# Designing an antibody Fv against a Deinococcus DUF6504 domain-containing protein

Target, a DUF6504 domain-containing protein from Deinococcus: MRVVSEPVQVQVRGGTPQALLWRSRRYAVRSVLDEWRAAGRWWLHEAPRDYWLLDTPALTAEVYRTRTQTGFTWMLSRIAD

Starting Fv, numbered sequentially along each chain: VH: QVQLQESGPGLVKPSETLSLTCTVSGFSISRGSYHWVRQAPGKGLEWLGVINGKGFIDYNTPFTSRLTISVDTSKNQFSLKLSSVTAADTAVYYCARSDSFALLHWGQGTLVTVSS VL: EIVLTQSPDFQSVTPKEKVTITCRASQSVSSYLHWYQQKPDQSPKLLIKHASTLQSGIPSRFSGSGSGTDFTLTINSLEAEDAATYYCQQDFSDIYTFGQGTKLEIK

Modelled complex:
Amino acid sequence: MRVVSEPVQVQVRGGTPQALLWRSRRYAVRSVLDEWRAAGRWWLHEAPRDYWLLDTPALTAEVYRTRTQTGFTWMLSRIAD
Amino acid sequence: QVQLQESGPGLVKPSETLSLTCTVSGFSISRGSYHWVRQAPGKGLEWLGVINGKGFIDYNTPFTSRLTISVDTSKNQFSLKLSSVTAADTAVYYCARSDSFALLHWGQGTLVTVSS
Amino acid sequence: EIVLTQSPDFQSVTPKEKVTITCRASQSVSSYLHWYQQKPDQSPKLLIKHASTLQSGIPSRFSGSGSGTDFTLTINSLEAEDAATYYCQQDFSDIYTFGQGTKLEIK
């Protein structure tokens, strides 16, 4: 998989990603291949990151969310196309 | 179907190490997050810790010095070791697998009694 | 550590009545709160995930609501089989915590 490291939007239902909105395109999730929690940048007092490996018709995407003061943000970490 | 089953000795002497294994079937343990939860007789649920195949391990604060959680992917198992046990560690021990970070799949639980 | 306080600790209820159980968090957990049912001598069973999402296979008489610090589990028309202990649990923190439990009995 290759590194992307870009902010993205993720549509969520029942706590599970349903679609990835990236570079003005929507990628519907066919299945969740994996999910895990990992440490954020603890030296900056970041909360843990929640990761998903998402299967879509066009690509496989690794996304994560990080808790912020007002909610959370999503990042597209890596892809395979 | 994901199924989890705890195994290990039901009786452990004080000051010794409590050792349990959870066997996972229906899914590869290299994926997902796996938890230990316990419940003392007549008491509530207490989360002990989590391990995943990406190397993330975390322990509940009171257990950081005594608890080790590990995974054996070749056997599709994860394990708990709790050192220096006392009667306060008598409980039913559950293994669980999370889905959407909620604890969806649970083993049946195994009672471990700490007694002389 | 995020403390979850349930109310009530115990409730005796009549079949067909509406039951409400609350869970209050010591700090915001956003929507990262889940509800479990545990019957005697059984493992906990996930009922509601992420505050309000009914888990597959759970009867529609169960519902959840709330966000932030105040959460509610509702059983709209209690059945005899719903006699159990109910727990809330948060995963907003990397240290998961459970509420102390609410025991429901049938009158």

Every structure and binding outcome here comes from prediction, and none from measurement.

## Step 1: VL F92Q/S93Y

In silico, the VL F92Q/S93Y variant's affinity declines relative to the parent sequence, the best design so far. In CDR-L3, F92 rests against target R67, and the backbones of F92 and S93 hydrogen-bond to target R67 and R37, respectively. Losing the phenyl ring may cost packing, but the variant cannot be placed reliably. Both replacements are dropped.

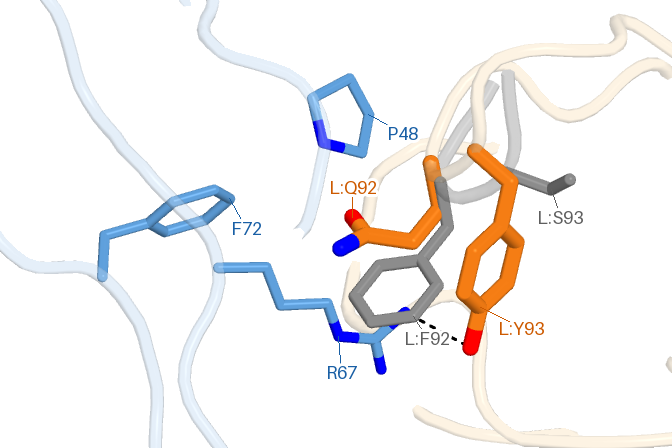
VL F92Q/S93Y near target P48, R67 and F72, with old side chains gray, new ones orange and target residues blue. Each close-up shows one of several predicted models, with close polar atoms joined by dashes; some don't hold up in repeat predictions, and the text doesn't count them.

## Step 2: VH N52E/K54P/F56Y and VL D91S

Under VH N52E/K54P/F56Y and VL D91S, the interface is predicted to become much weaker. The original CDR-H2 residues cover target W36 to A38, while salt bridges join VH K54 to target D34 and VL D91 to target R37. Both bridging charges disappear, but without a trustworthy structure the cause stays open. The parent sequence stands.

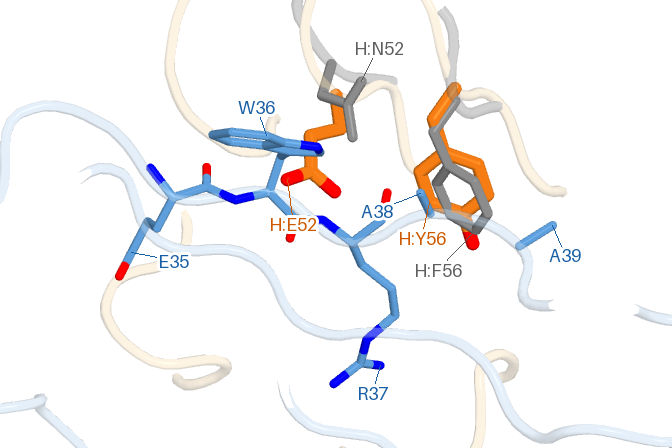
VH N52E/F56Y, overlaid on the parent's pose, beside target E35 to A39.

## Step 3: VH F101G and VL D91W

With VH F101G and VL D91W, predicted binding goes down. F101 in CDR-H3 nestles among target W36, R37, D50 and W52. Glycine would leave that space empty, and tryptophan cannot keep the salt bridge to target R37, though no dependable model confirms either explanation. Neither is kept.

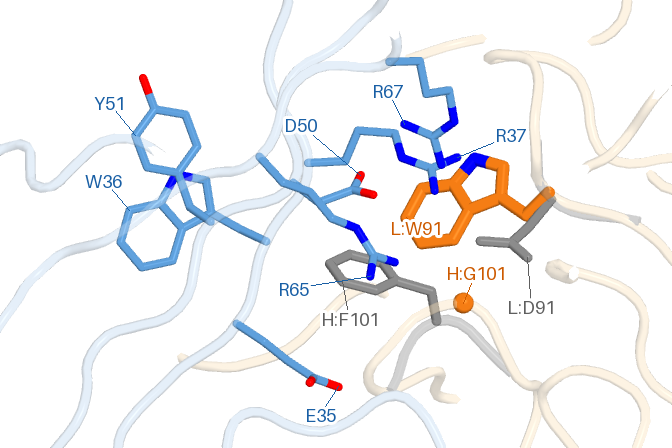
VH F101G and VL D91W, overlaid on the parent's pose, near target W36, R37 and D50.

## Step 4: VH F101I and VL H50Y/F92G

The VH F101I plus VL H50Y/F92G variant is expected to bind far less tightly than the parent sequence, and is discarded. It loses two interface phenyl rings and enlarges the CDR-L2 residue lying against target G14 and G15. Poorer packing is plausible, but its position on the target is uncertain.

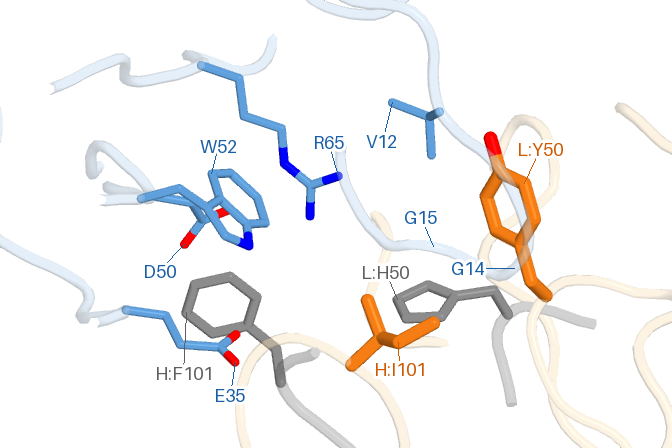
VH F101I and VL H50Y near target G14, G15, D50 and W52.

## Step 5: VH G53S and VL Y32E

VH G53S with VL Y32E: a much better predicted binder. In CDR-L1, Y32 hydrogen-bonds to target R65 and leans on R65 and R67. Glutamate instead forms a salt bridge with target R65 and meets F72, which VL F92 now also reaches. VH S53 only grazes target D34, while VH G32 loses its bond to D34 and VH N52 its packing against target W36.

Placing an acid beside two arginines probably explains the gain, although neither replacement is tested alone. Both enter the parent sequence.

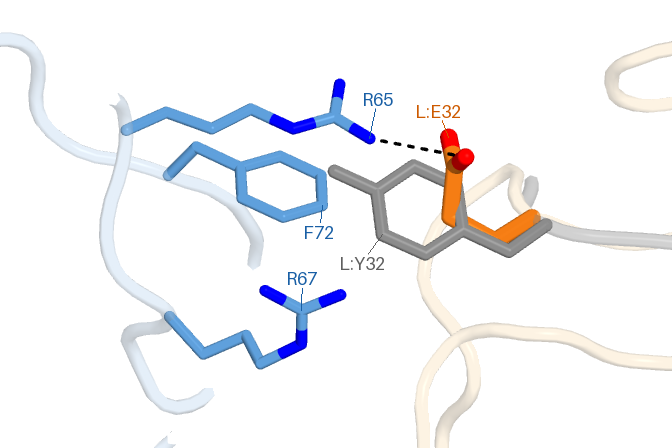
VL Y32E beside target R65, R67 and F72.

## Step 6: VH N52D/F56L and VL S28R/Y96W

Computed affinity decreases sharply with VH N52D/F56L and VL S28R/Y96W. Beforehand, VH N52 bonds to the backbone of target R37 and VH F56 covers target W36 and A38, whereas the VL pair hardly engages. Disturbing CDR-H2 may therefore matter most, but no convincing complex emerges. The set is dropped.

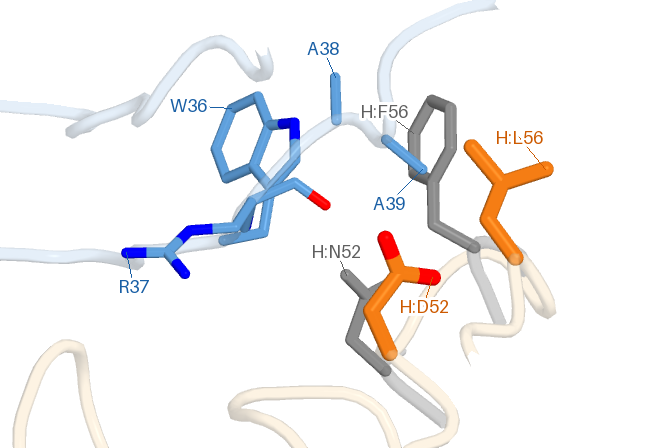
VH N52D/F56L, overlaid on the parent's pose, beside target W36 to A39.

## Step 7: VH S53R/D99Y and VL E32L/D91R

In silico, affinity declines steeply with VH S53R/D99Y and VL E32L/D91R, and the parent sequence stays. The new geometry is unresolved, but the VL acids that pair with target R65 and R37 are gone. An arginine facing target R37 could add repulsion, outweighing any relief from removing VH D99 beside target E35.

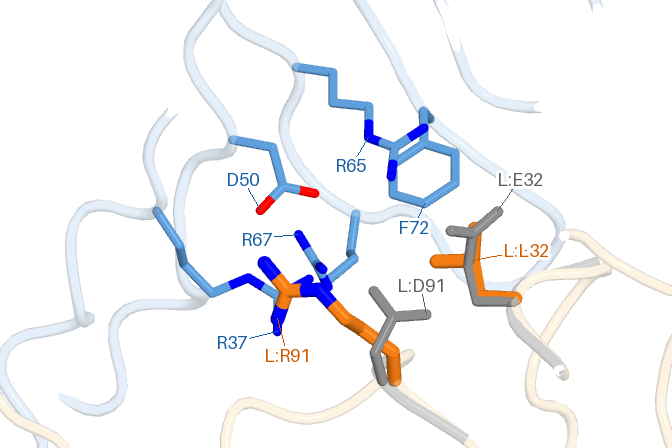
VL E32L/D91R, overlaid on the parent's pose, near target R37, R65 and R67.

## Step 8: VH F101V and VL S30H

Under VH F101V and VL S30H, the modelled interface becomes much weaker. Valine gives up the packing against target W36, R37, D50 and W52 and merely brushes R65. Histidine settles against target T70 and G71, and target R37 switches its salt bridge from VL D91 to D94. As with glycine and isoleucine, the missing ring at VH 101 is the likely problem. Neither replacement is kept.

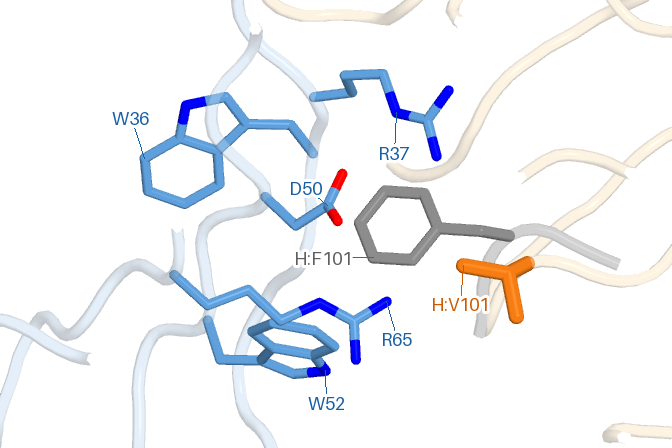
VH F101V among target W36, R37, D50, W52 and R65.

## Step 9: VH R31K/D58L/S100D and VL K49R

With VH R31K/D58L/S100D and VL K49R, predicted binding goes down a long way. In CDR-H1, lysine loses arginine's hydrogen bonds to the backbone of target V32 and L33. VH D100 gains a bond to target W52 but brings negative charge near E35. Either cost could matter, while the other two positions make little contact. All are discarded.

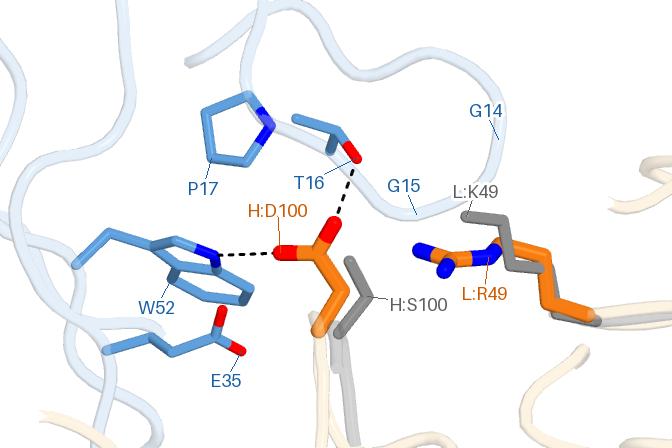
VH S100D and VL K49R near target G14, T16, E35 and W52.

## Step 10: VH D99E and VL D91S/F92Y/D94N

The VH D99E plus VL D91S/F92Y/D94N variant is expected to bind more tightly, and becomes the parent sequence. VH D99 sits close to the like-charged target E35, whereas glutamate only skims it. VL S91 surrenders the salt bridge to target R37 but keeps the backbone bond. VL Y92 preserves the contacts with target R67 and F72, as VL N94 does with target P48.

VH G32 and N52 also recover their lost contacts. Eased repulsion may contribute, but the credit cannot be divided.

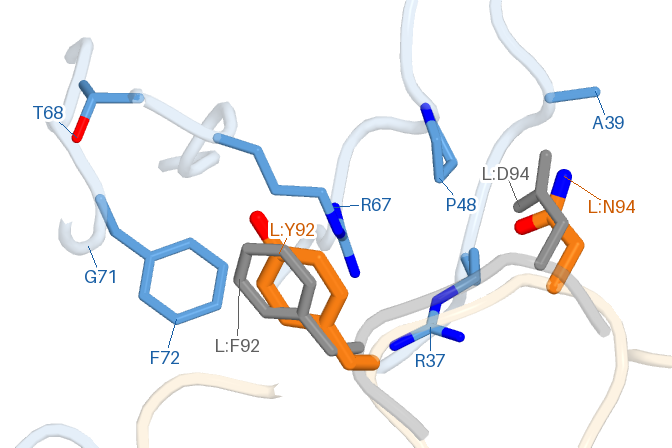
VL F92Y/D94N near target R37, P48, R67 and F72.

## Step 11: VH N52L and VL S30H/K49T

VH N52L with VL S30H/K49T: a worse predicted binder, and not retained. Leucine touches target R37 but lacks the amide that bonds to its backbone, and both VH 52 and F56 leave target W36. New bonds from VL H30 and H50 to the backbone of target T68 and G14 apparently do not compensate. Framework position VL 49 remains marginal.

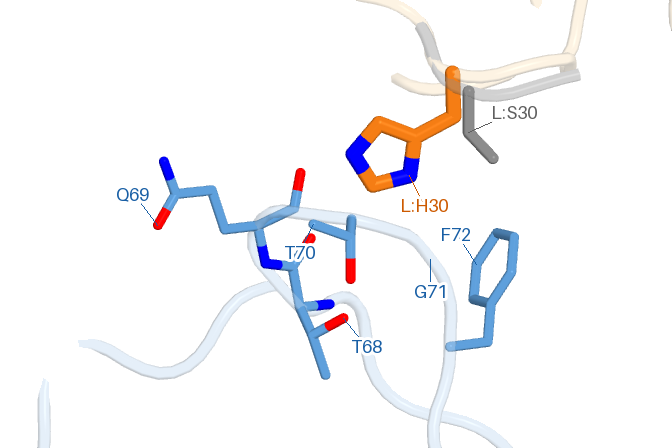
VL S30H beside target T68 to F72.

## Step 12: VH S30D/R31I and VL E32R/S91G

Computed affinity decreases greatly with VH S30D/R31I and VL E32R/S91G. No reliable arrangement is found, so chemistry is the only guide. VL R32 would face target R65 with a like charge, as VH D30 would target D34, and isoleucine cannot reproduce the arginine side chain's bond to target L33. The parent sequence stands.

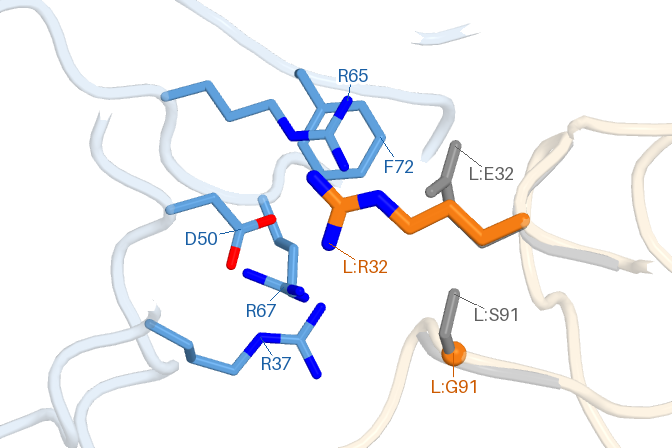
VL E32R/S91G, overlaid on the parent's pose, near target R37, R65 and F72.

## Step 13: VH S30Y/N52P/S53F and VL E32L

In silico, affinity declines with VH S30Y/N52P/S53F and VL E32L. Leucine still meets target F72 but cannot pair with R65. VH P52 loses the bond to target R37, VH F53 loses one that serine now makes to target D34, and VH Y30 stays peripheral. Trading polar partners for nonpolar ones seems costly here, and the set is dropped.

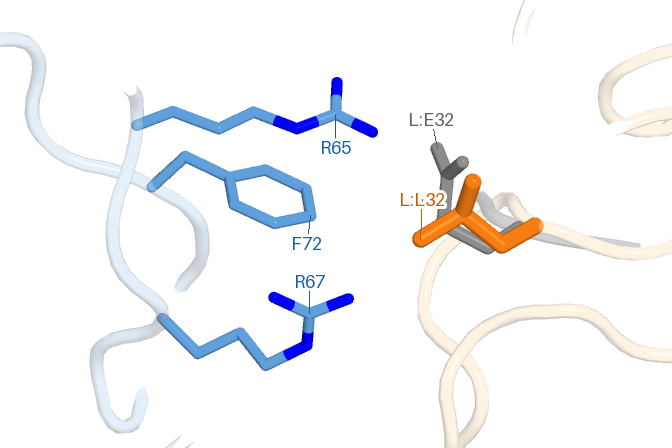
VL E32L beside target R65, R67 and F72.

## Step 14: VL E32W/S91E/N94W

Under VL E32W/S91E/N94W, the interface is predicted to become much weaker. Yet VL E91 forms salt bridges with target R37 and R67, and VL W94 extends its reach from target P48 to R37, A38 and A39. The evident loss is VL 32's salt bridge to target R65, though the contacts do not fully explain so large a fall. Nothing carries forward.

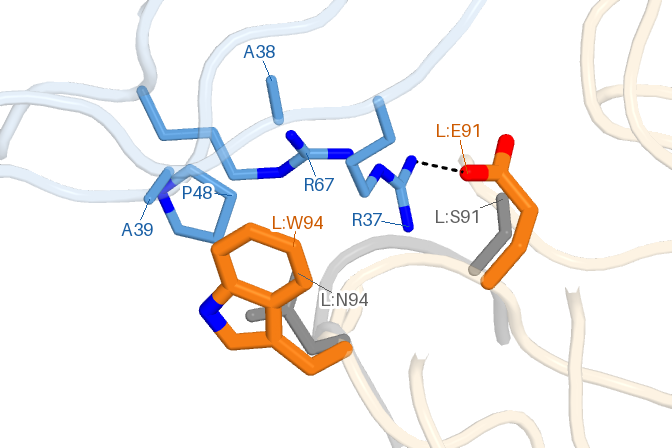
VL S91E/N94W near target R37, A39, P48 and R67.

## Step 15: VH F56Y/D58H and VL S30F

With VH F56Y/D58H and VL S30F, predicted binding goes up. VH Y56 stays against target W36 and A38, and VH H58 reaches target A39, where aspartate has no lasting contact. VL F30 lies along target Q69, T70 and G71, a loop that serine scarcely reaches. Added packing at the edges probably helps, and all three join the parent sequence.

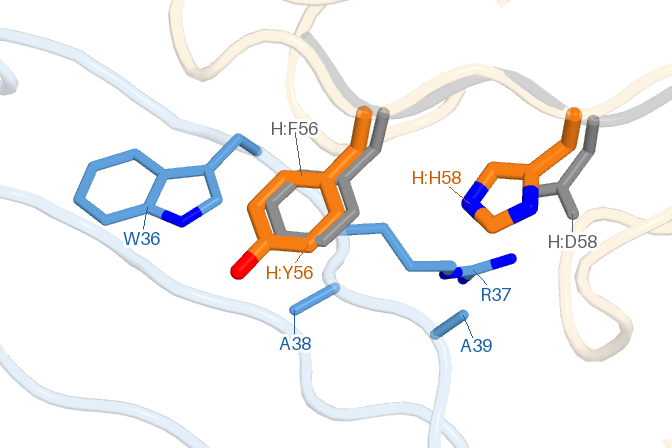
VH F56Y/D58H beside target W36 to A39.

## Step 16: VH S100N and VL F30Y/S91D

The VH S100N plus VL F30Y/S91D variant is expected to bind far less tightly, and is discarded. VH N100 adds a bond to target W52, VL Y30 bonds to target Q69, and VL D91 restores the salt bridge to target R37. However, VH S53, Y56 and H58 lose contacts with target D34, W36 and A39, respectively. Local gains may come at the expense of CDR-H2's fit.

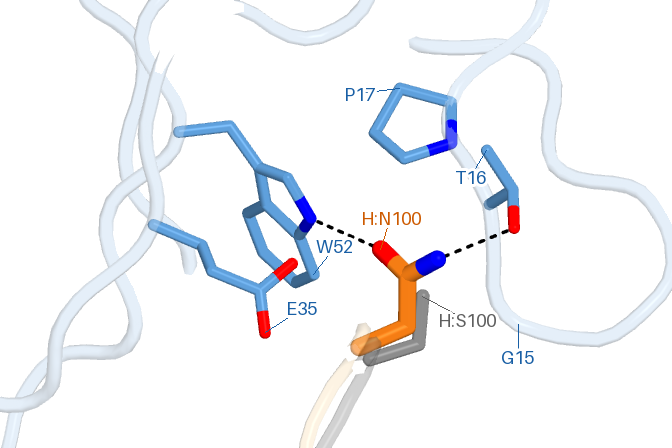
VH S100N near target T16, E35 and W52.

## Step 17: VH N52P/S98P and VL S91R

VH N52P/S98P with VL S91R: a much worse predicted binder. VL R91 pairs with target D50 but approaches the positive R37 and R65. VH P52 disengages, and VH Y56 and H58 lose their packing, while VH 98 still only grazes target E35. Repulsion and a loosened CDR-H2 are both plausible causes. The parent sequence stays.

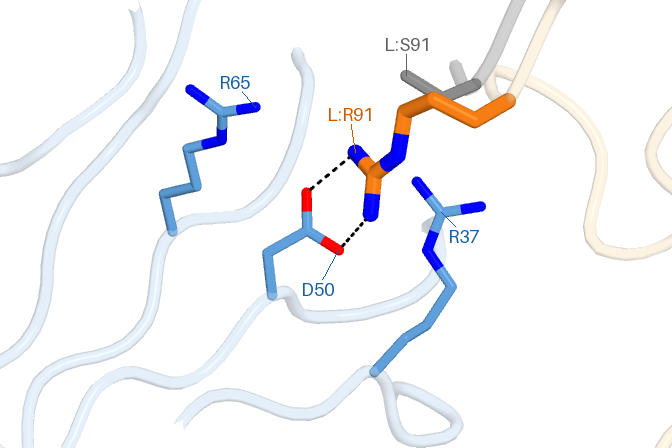
VL S91R among target R37, D50 and R65.

## Step 18: VH G32Y/S33R and VL Y92H

Computed affinity decreases with VH G32Y/S33R and VL Y92H. The larger CDR-H1 residues add packing along target D34 to W36, but VH R33 nears the like-charged target R37, and VH N52 and S53 lose their hydrogen bonds, perhaps through crowding. VL H92 gains a bond to target R67 but leaves F72. None is kept.

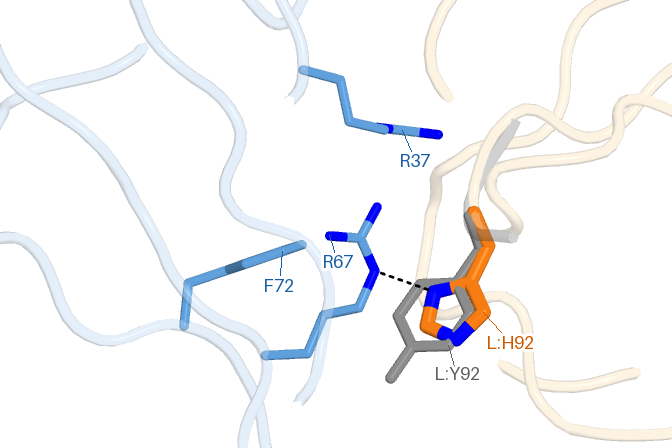
VL Y92H near target R37, R67 and F72.

## The resulting design

The best design comes from step 15 and is predicted to bind far better than the start. It carries VH G53S/F56Y/D58H/D99E and VL S30F/Y32E/D91S/F92Y/D94N.

Its sequence: VH: QVQLQESGPGLVKPSETLSLTCTVSGFSISRGSYHWVRQAPGKGLEWLGVINSKGYIHYNTPFTSRLTISVDTSKNQFSLKLSSVTAADTAVYYCARSESFALLHWGQGTLVTVSS VL: EIVLTQSPDFQSVTPKEKVTITCRASQSVFSELHWYQQKPDQSPKLLIKHASTLQSGIPSRFSGSGSGTDFTLTINSLEAEDAATYYCQQSYSNIYTFGQGTKLEIK

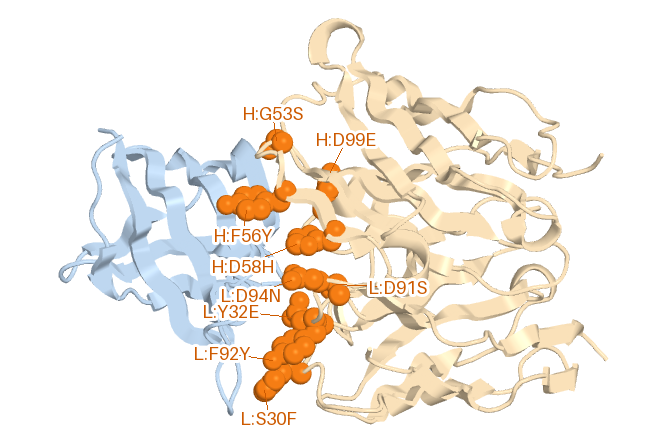
The whole final complex, with the target pale blue, the binder pale orange and side chains that differ from the start as orange spheres.

## What this target wants from a binder

Because replacements always come in groups, each preference is an inference. The predictions favor phenylalanine at VH 101 against target W36, R37, D50 and W52, glutamate at VL 32 opposite target R65, and phenylalanine or tyrosine at VL 92 against target R67 and F72.

Along target L33 to R37, they favor hydrogen bonding from VH R31, N52 and S53, with VH K54 supplying a positive partner for target D34. Small serines suit VH 100 and VL 91, while rings at VH 56, VH 58 and VL 30 cover the edges.

They disfavor shrinking VH 101, replacing VH N52, removing the acid at VL 32, and placing like charges near target E35, R37 or R65. Extra hydrogen bonds or salt bridges are no reason to keep a replacement when predicted binding falls and established contacts come loose.